# Shaping a minibinder against a STAS domain protein

The target was a STAS domain-containing protein from the Rhizobium/Agrobacterium group; the sequence used may represent one domain of it.

Target sequence: MDTPKQYYESINLPDVLSIRSASELYSKFIDEFDSNDTIVVSISESAEADLSFIQLIESARRQAKADGKTFKLSMPARGSVLKVLERAGFIESFDQEDENFWLHKEVKL

Starting minibinder, 91 residues: GKKEAAEEALEILEEGLEEFEEEAEGTEEDKQLIIGFNDLIDMADYAQNNPLIYKFLISQLKIAIKFRSRKGEKIAVKAFKEALELVEKNA

Here is the predicted structure of the unmutated complex.
């Protein structure tokens, strides 16, 4: 065994994260989980996200947990993503695990 | 079926938004609720032909009802509960 292989995949998302591409994006997450135990998703600060994107991430997060796999964000929620989380009522419903996942425990909202 | 339920939910949400806009005072909170209504309207539109979005709509309506009930936003809660009842019954 030379160098241990990486056990994760880093996925850089496009700048527009909308309902129009949700099914396609979800399929990509599911395919990546077939090959990887850990998925790290990178969302640019300038990305435009909608409500369906938040639900997509939550669905992937639940699926990963059910499969014993790890799903993370490379950065805490910011920009459009954070604004959607706030206006849609997610922040007020977060438990500690949600705050760790979405906000990386940075509770300055 | 699901398509018809989502279509009716869309109409309910649009009517709820129109009703809220008659009372809206232009505060930042009101503007955020209008945007939130439109987010759900967009989801209901896509849910007519997209099973994944249909599931997301149900989940999001439940979250929104809790959030808006806590804030005392009665017009939104009424619309969201009516929409949820339709789409959940046909899930």
């Amino acid at each position: 065994m030379d160098t241990p292989k990486q056990y994760y995949e880093s996925i850089n998302l496009p700048d527009v994260l909308s309902i129009r591409s949700a099914s396609e994006l979800y399929s990509k997450f599911i395919d990546e989980f077939d090959s990887n135990d850990t998925i790290v998703v990178s969302i640019s600060e300038s990305a435009e996200a909608d409500l369906s994107f938040i639900q997509l991430i939550e669905s992937a997060r639940r699926q990963a947990k059910a499969d014993g796999k790890t799903f993370k964000l490379s950065m805490p929620a910011r920009g459009s993503v954070l604004k959607v989380l706030e206006r849609a009522g997610f922040i007020e419903s977060f438990d500690q695990e949600d705050e760790n996942f979405w906000l990386h425990k940075e509770v300055k909202l | 079926g699901k398509k018809e339920a989502a279509e009716e939910a869309l109409e309910i949400l649009e009517e709820g938004l129109e009703e809220f806009e008659e009372e809206a005072e232009g505060t930042e909170e009101d503007k955020q609720l209008i945007i939130g209504f439109n987010d759900l309207i967009d989801m209901a539109d896509y849910a007519q032909n997209n099973p994944l979005i249909y599931k997301f709509l149900i989940s999001q309506l439940k979250i929104a009802i809790k959030f808006r009930s806590r804030k005392g936003e009665k017009i939104a809660v009424k619309a969201f509960k009516e929409a949820l009842e339709l789409v959940e019954k046909n899930a």

The site on the target was largely helical and drew on three stretches: I19 to Y26, A49 to S59, and K83 to S93. It mixed hydrophobic side chains, including I19, L51 and F90, with charged ones such as R20, R87 and E92. The binder faced it with its second and third helices.

All structures and shifts in binding came from computation, not experiment. Each step altered the best design so far, called the reference, and was compared with it.

## 1. Q60M/R70G

Binder Q60 lay against target L51, Q55 and F90, hydrogen-bonding to Q55 and the A88 backbone; binder R70 grazed target E92. The variant was predicted to bind much more weakly. M60 kept the packing without the hydrogen bonds, and G70 had no stable contact. Retaining glutamine's bulk without its polarity may have been costly, as may placing glycine in a helix.

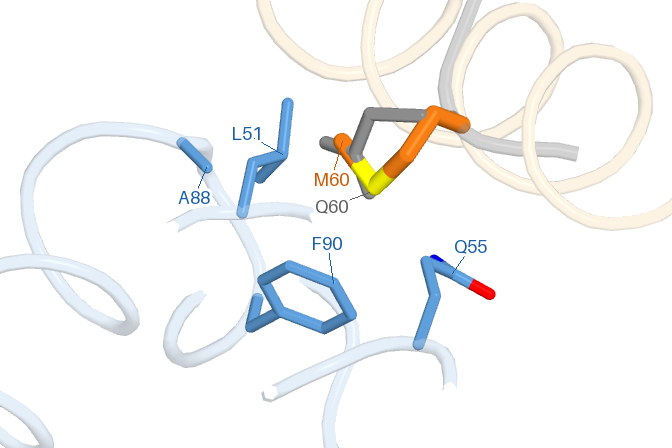
Q60M beside target L51, Q55, A88 and F90, with the old side chain gray, the new orange and target residues blue. In every panel, a dashed line is a polar contact in that particular model; the description keeps to bonds found in a majority of the models.

## 2. D39G/L52K

Binder D39 touched target L51 and formed a salt bridge with R87, while binder L52 rested on target S23 and Y26. Predicted binding became far weaker. The variant could not be placed reliably, so its contacts were unknown. Removing an ion pair and charging a hydrophobic contact were both plausible causes.

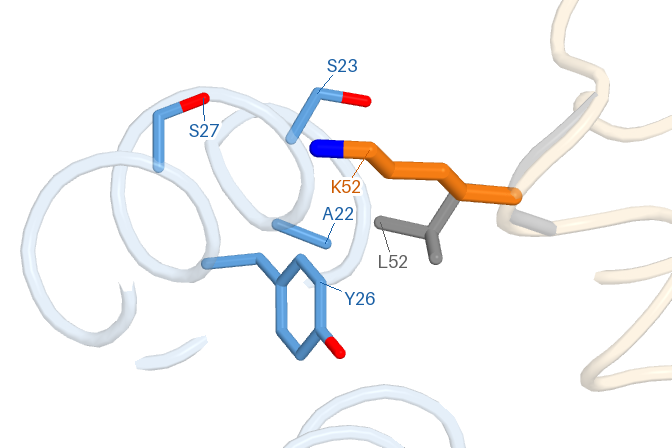
L52K, laid onto the reference's pose, near target A22, S23, Y26 and S27.

## 3. F56M/I63R/F67Y

In the binder's third helix, F56 covered target S52, Q55, L56 and S59; I63 met target F90; and F67 met target A88, G89 and E92. This combination was predicted to bind much more weakly. R63 added a hydrogen bond to target S93, but M56 lost target S59, Y67 lost target A88, and binder S59 released target Q55. Losing the broad ring at position 56 may have loosened the central packing.

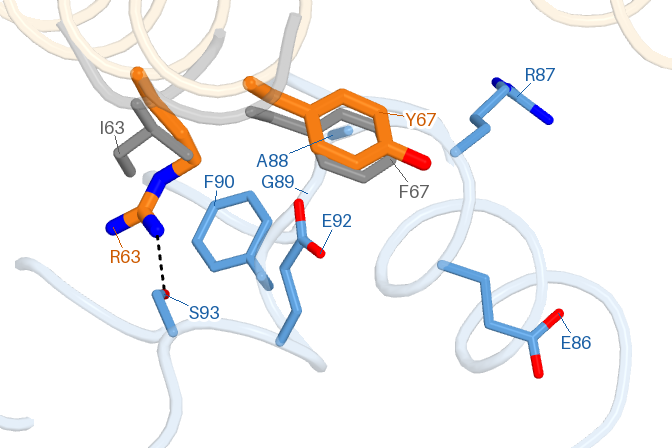
F67Y and I63R beside target A88, G89, F90, E92 and S93.

## 4. I63R/F67H

Binder I63, on target F90, and F67, on target A88, G89 and E92, were changed with F56 retained. The pair was predicted to bind more tightly and entered the reference.

R63 spanned target A88 to F90 and hydrogen-bonded to S93. H67 hydrogen-bonded to target E92 and the R87 backbone, and binder R70 gained a salt bridge with target E92. This polar network apparently outweighed the like charge of nearby target R62 and lost contacts with target S52 and Q55.

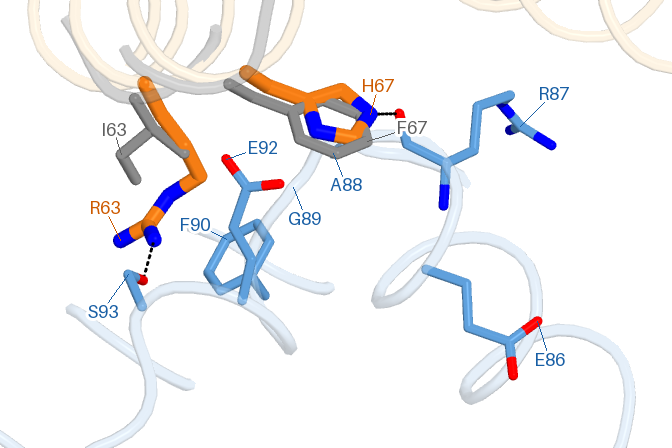
F67H and I63R beside target R87, A88, G89, F90, E92 and S93.

## 5. D42R/Y46E/R63I

Binder D42 grazed target I19, Y46 lay on target I19 and R20, and R63 held target A88 to F90 and S93. Much weaker binding was predicted. R42 remained marginal, E46 lost target R20, and I63 lost target A88 and S93. Contacts thinned at both ends of the site, which probably explained the decline.

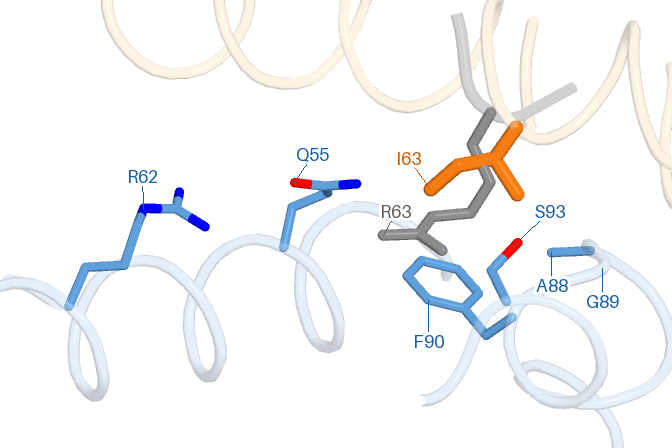
R63I among target R62, A88, G89, F90 and S93.

## 6. Y46L/R70N

Binder Y46 contacted target I19 and R20, and R70 paired with target E92. The design was predicted to bind more weakly. L46 reached only target I19, while N70 replaced the salt bridge with a hydrogen bond. Both positions may have needed the longer reach of the originals.

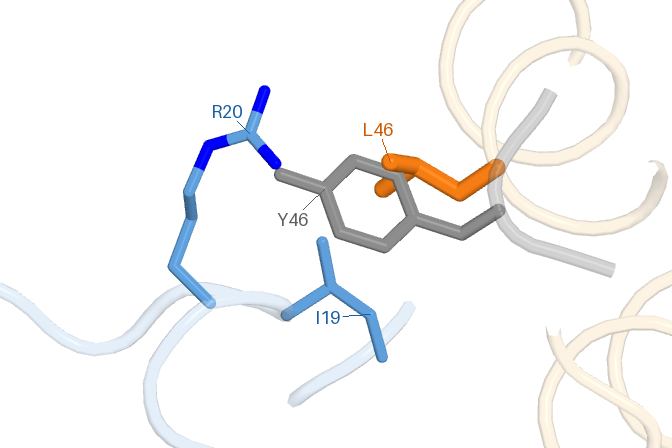
Y46L beside target I19 and R20.

## 7. R63I/R70H

Two binder arginines were replaced: R63, on target A88 to F90 and S93, and R70, on target E92. Predicted binding weakened sharply. I63 touched only target F90, H70 offered target E92 just a hydrogen bond, and binder H67 lost target A88 and its backbone bond to R87. These neighboring contacts seemed to support one another.

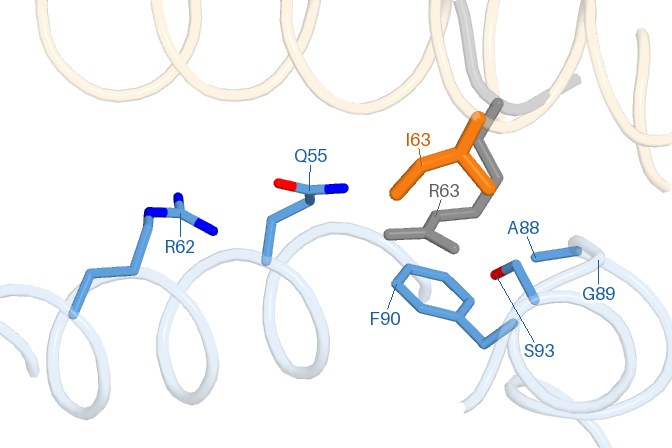
R63I near target Q55, R62, A88, F90 and S93.

## 8. L52F/I53V

Binder L52 sat on target S23 and Y26, and I53 on target I19. The variant was predicted to bind far more weakly. F52 kept only target Y26, and V53 still met target I19. So small a difference in contacts did not explain the size of the loss.

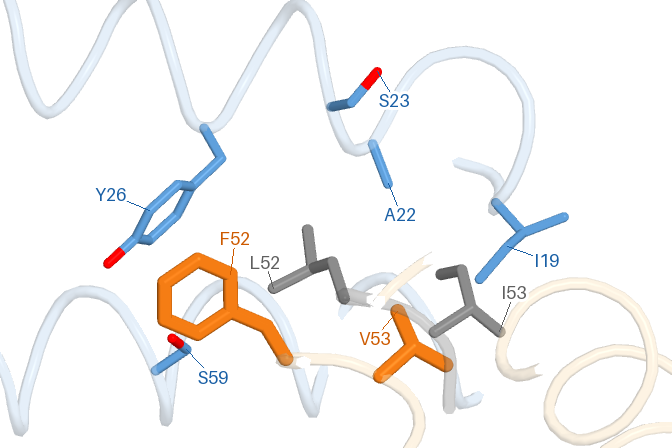
L52F and I53V beside target I19, A22, S23 and Y26.

## 9. D39E/A64G

Binder D39 contacted target L51 and R87; binder A64 had no lasting partner. Tighter binding was predicted, and both changes were carried forward. E39 kept the same packing and salt bridge, and G64 made no stable contact. The contacts offered no explanation, although the longer glutamate may have reached the arginine more comfortably.

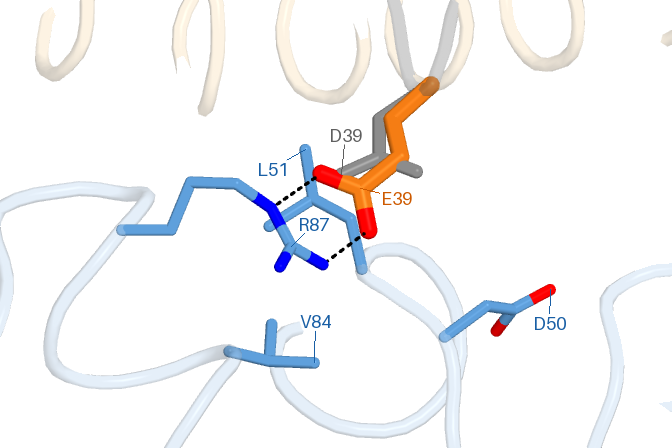
D39E among target D50, L51, V84 and R87.

## 10. D42Y/R70K

Binder D42 only brushed target I19, whereas R70 both lay against target E92 and paired with its charge. The result was predicted to bind more weakly. Y42 gained nothing, and K70 kept the salt bridge without the packing. Arginine's flat guanidinium group may have supplied useful surface as well as charge.

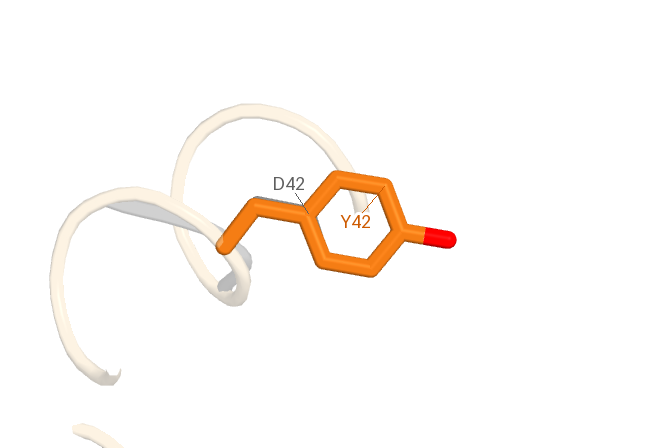
D42Y, with no target residue close enough to be drawn.

## 11. I35A/E39P/R68Y

All three binder residues engaged target R87: I35 by packing, E39 by a salt bridge, and R68 by a hydrogen bond to its backbone. E39 also touched target L51. Computed binding was much weaker, and no dependable arrangement of the complex emerged. The changes probably stripped R87 of partners, and proline may have distorted the binder's second helix.

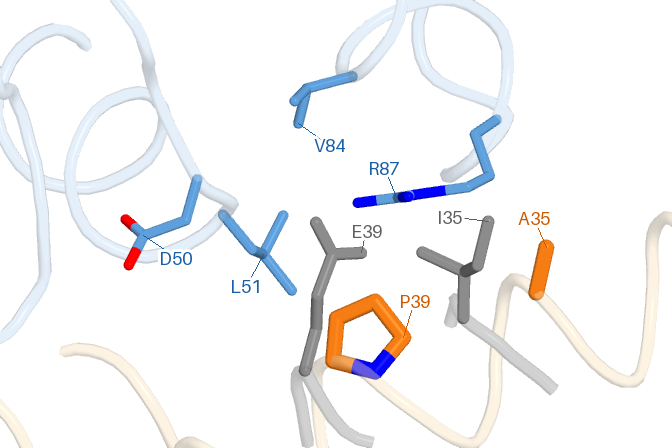
E39P and I35A near target D50, L51, V84 and R87.

## 12. G36L/Q60A/H67Y

Binder G36 scarcely reached target R87. Q60 met target L51 and F90 and hydrogen-bonded to Q55, while binder H67 lay over target A88 and G89, bonding to R87 and E92. The variant was predicted to bind more tightly and became the reference.

L36 now covered target R87 and A88, A60 kept only target L51, and Y67 lay on target R87, G89 and E92 without histidine's hydrogen bonds. Binder D42 gained a salt bridge with target R20, and the binder's F56 backbone bonded to target Q55. New packing and these indirect gains may together have repaid the lost bonds.

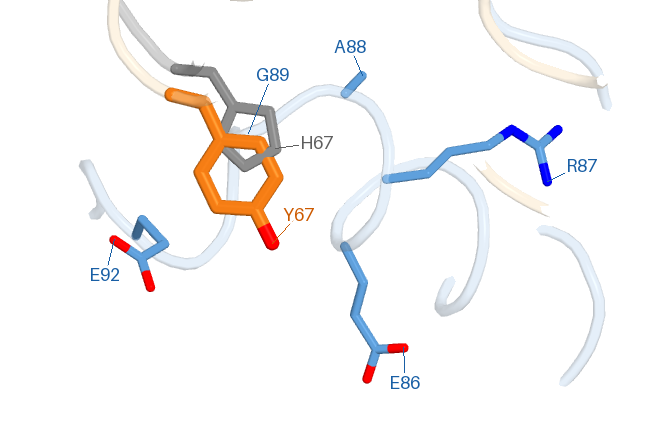
H67Y beside target R87, A88, G89 and E92.

## 13. E39T/K55H

Binder E39 touched target D50 and L51, bonded to the L51 backbone and paired with R87; binder K55 had no stable contact. Binding was predicted to weaken greatly. T39 retained only packing on target L51, and binder L36, D42 and A60 each lost a contact. Short, neutral threonine was probably a poor substitute for the carboxylate.

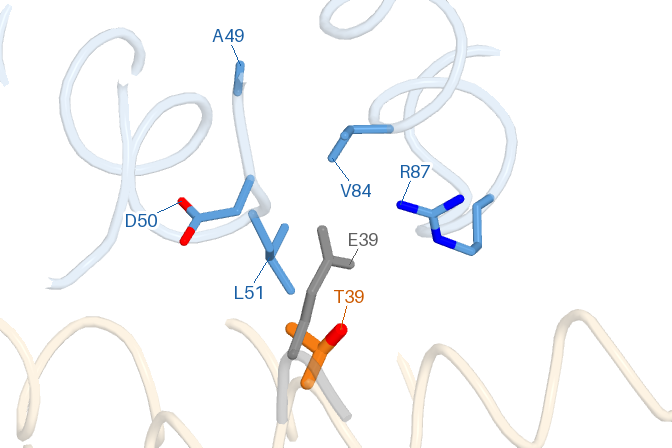
E39T among target D50, L51, V84 and R87.

## 14. E39D/L52A

This step shortened binder E39, which engaged target D50, L51 and R87, and binder L52, which rested on target Y26. The design was predicted to bind more weakly. D39 kept the salt bridge but lost target D50 and the backbone bond, while A52 lost its hold on the target. Reduced reach at either position could have been responsible.

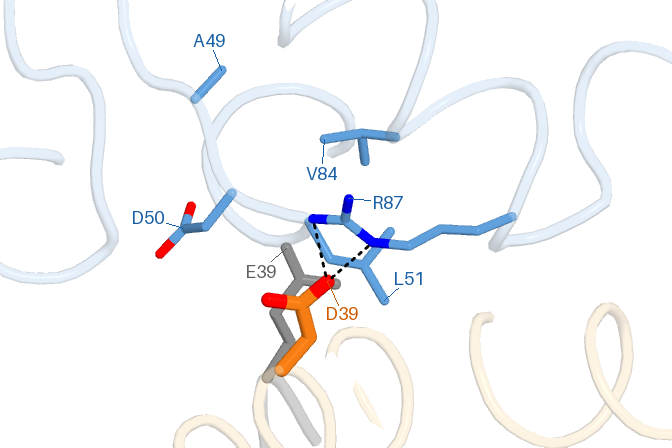
E39D beside target A49, D50, L51 and R87.

## 15. D42F/R68K

Binder D42 paired with target R20, though close to the like-charged target D50, and binder R68 bonded to the target's R87 backbone. The prediction was for weaker binding. F42 settled against target I19, and K68 only grazed R87. One new hydrophobic contact apparently did not repay the polar interactions surrendered.

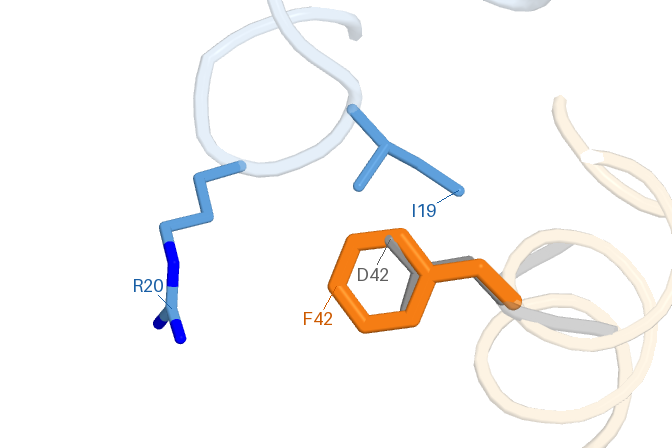
D42F beside target I19 and R20.

## 16. L36W/L52V

Binder L36 lay on target R87 and A88, and L52 on target Y26. The pair was predicted to bind much more weakly. W36 added target L51 and V52 added target S23, yet polar links from binder Q32, D42 and F56 to target R87, R20 and Q55, respectively, disappeared. The bulky indole may have shifted how the helices sat.

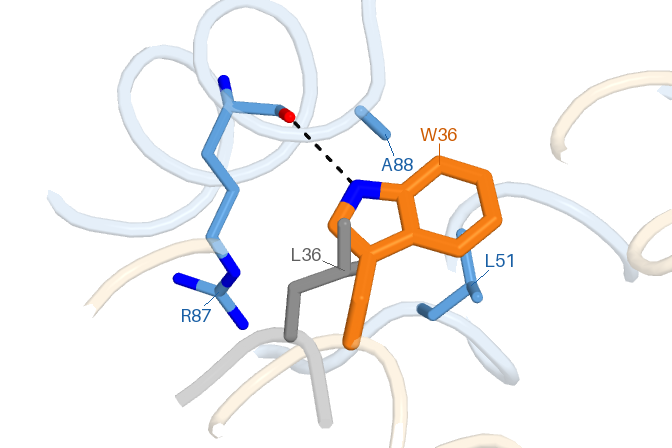
L36W among target L51, R87 and A88.

## 17. N50A/R63W

Binder N50, in a loop, hydrogen-bonded to target S23; binder R63 spanned target A88 to F90 and bonded to S93. Predicted affinity fell steeply. A50 had no stable contact, and W63 lay on target F90 and S93 without a hydrogen bond. Aromatic bulk seemed unable to compensate for the missing polar anchors.

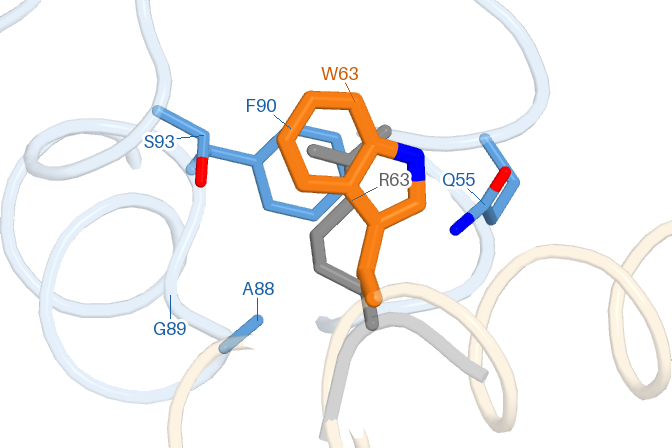
R63W beside target A88, G89, F90 and S93.

## 18. E39D/I53G/Y67R

Binder E39 engaged target D50, L51 and R87; I53 met target I19; and Y67 covered target R87, G89 and E92. The variant was predicted to bind far more weakly. R67 paired with target E92 and bonded to the E86 backbone, but D39 lost its own bond to the target backbone. Binder G53 and M43 lost target I19, and D42 and Y46 lost target R20. Uncovering that patch probably outweighed the gains.

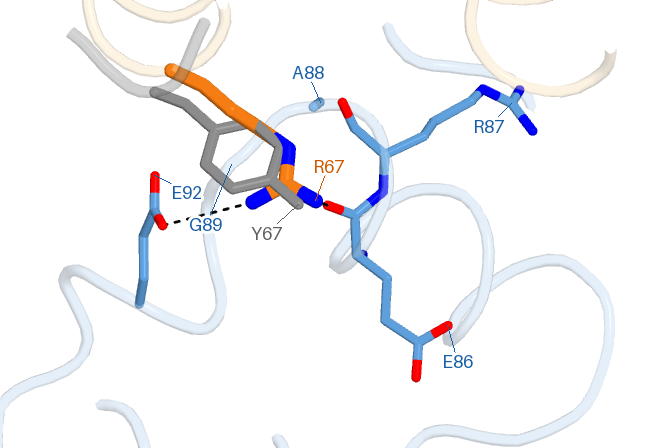
Y67R near target E86, R87, G89 and E92.

## 19. G64E/Y67H

Binder G64 skimmed target A88, and Y67 lay on target R87, G89 and E92. Predicted binding was essentially unchanged, so the reference stood. E64 touched target A88, and H67 met target A88 and G89. These contacts may have balanced the losses, which included binder D42's salt bridge.

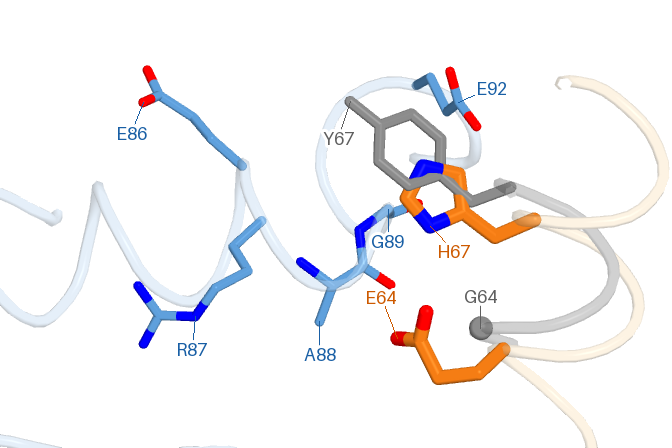
Y67H and G64E beside target R87, A88, G89 and E92.

## The resulting design

The best design came from step 12 and carried G36L/D39E/Q60A/I63R/A64G/F67Y. It was predicted to bind much more tightly than the start, with a confidently modelled interface.

Final sequence: GKKEAAEEALEILEEGLEEFEEEAEGTEEDKQLIILFNELIDMADYAQNNPLIYKFLISALKRGIKYRSRKGEKIAVKAFKEALELVEKNA

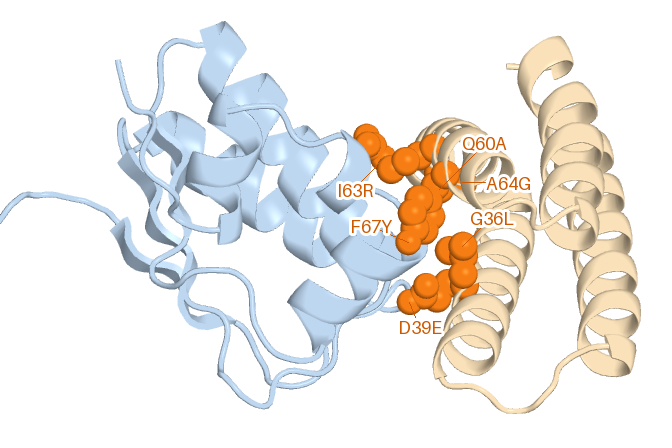
The final complex, with the target pale blue, the binder pale orange and side chains differing from the start as orange spheres.

## What the target wants

Because changes always came in groups, preferences at single positions remain inferences. The predictions favored surrounding target R87 with aliphatic binder residues at 35 and 36, glutamate at 39 and arginine at 68. Along target A88 to S93, they favored binder arginines at 63 and 70, each combining packing with a polar bond. Between these, position 67 accommodated tyrosine or histidine, and small residues sufficed at 60 and 64.

Elsewhere, the favored binder placed F56 over target Q55, L56 and S59, gathered M43, Y46 and I53 around target I19, and set L52 on target Y26. Binder D42 and N50 supplied polar partners for target R20 and S23.

The predictions disfavored designs that shortened or neutralized binder residue 39, removed the rings at 46 or 56, replaced L52 or I53, or gave up the interface arginines. Designs with tryptophan at 36 or 63 also fared poorly: added bulk was not rewarded when salt bridges and hydrogen bonds were lost with it.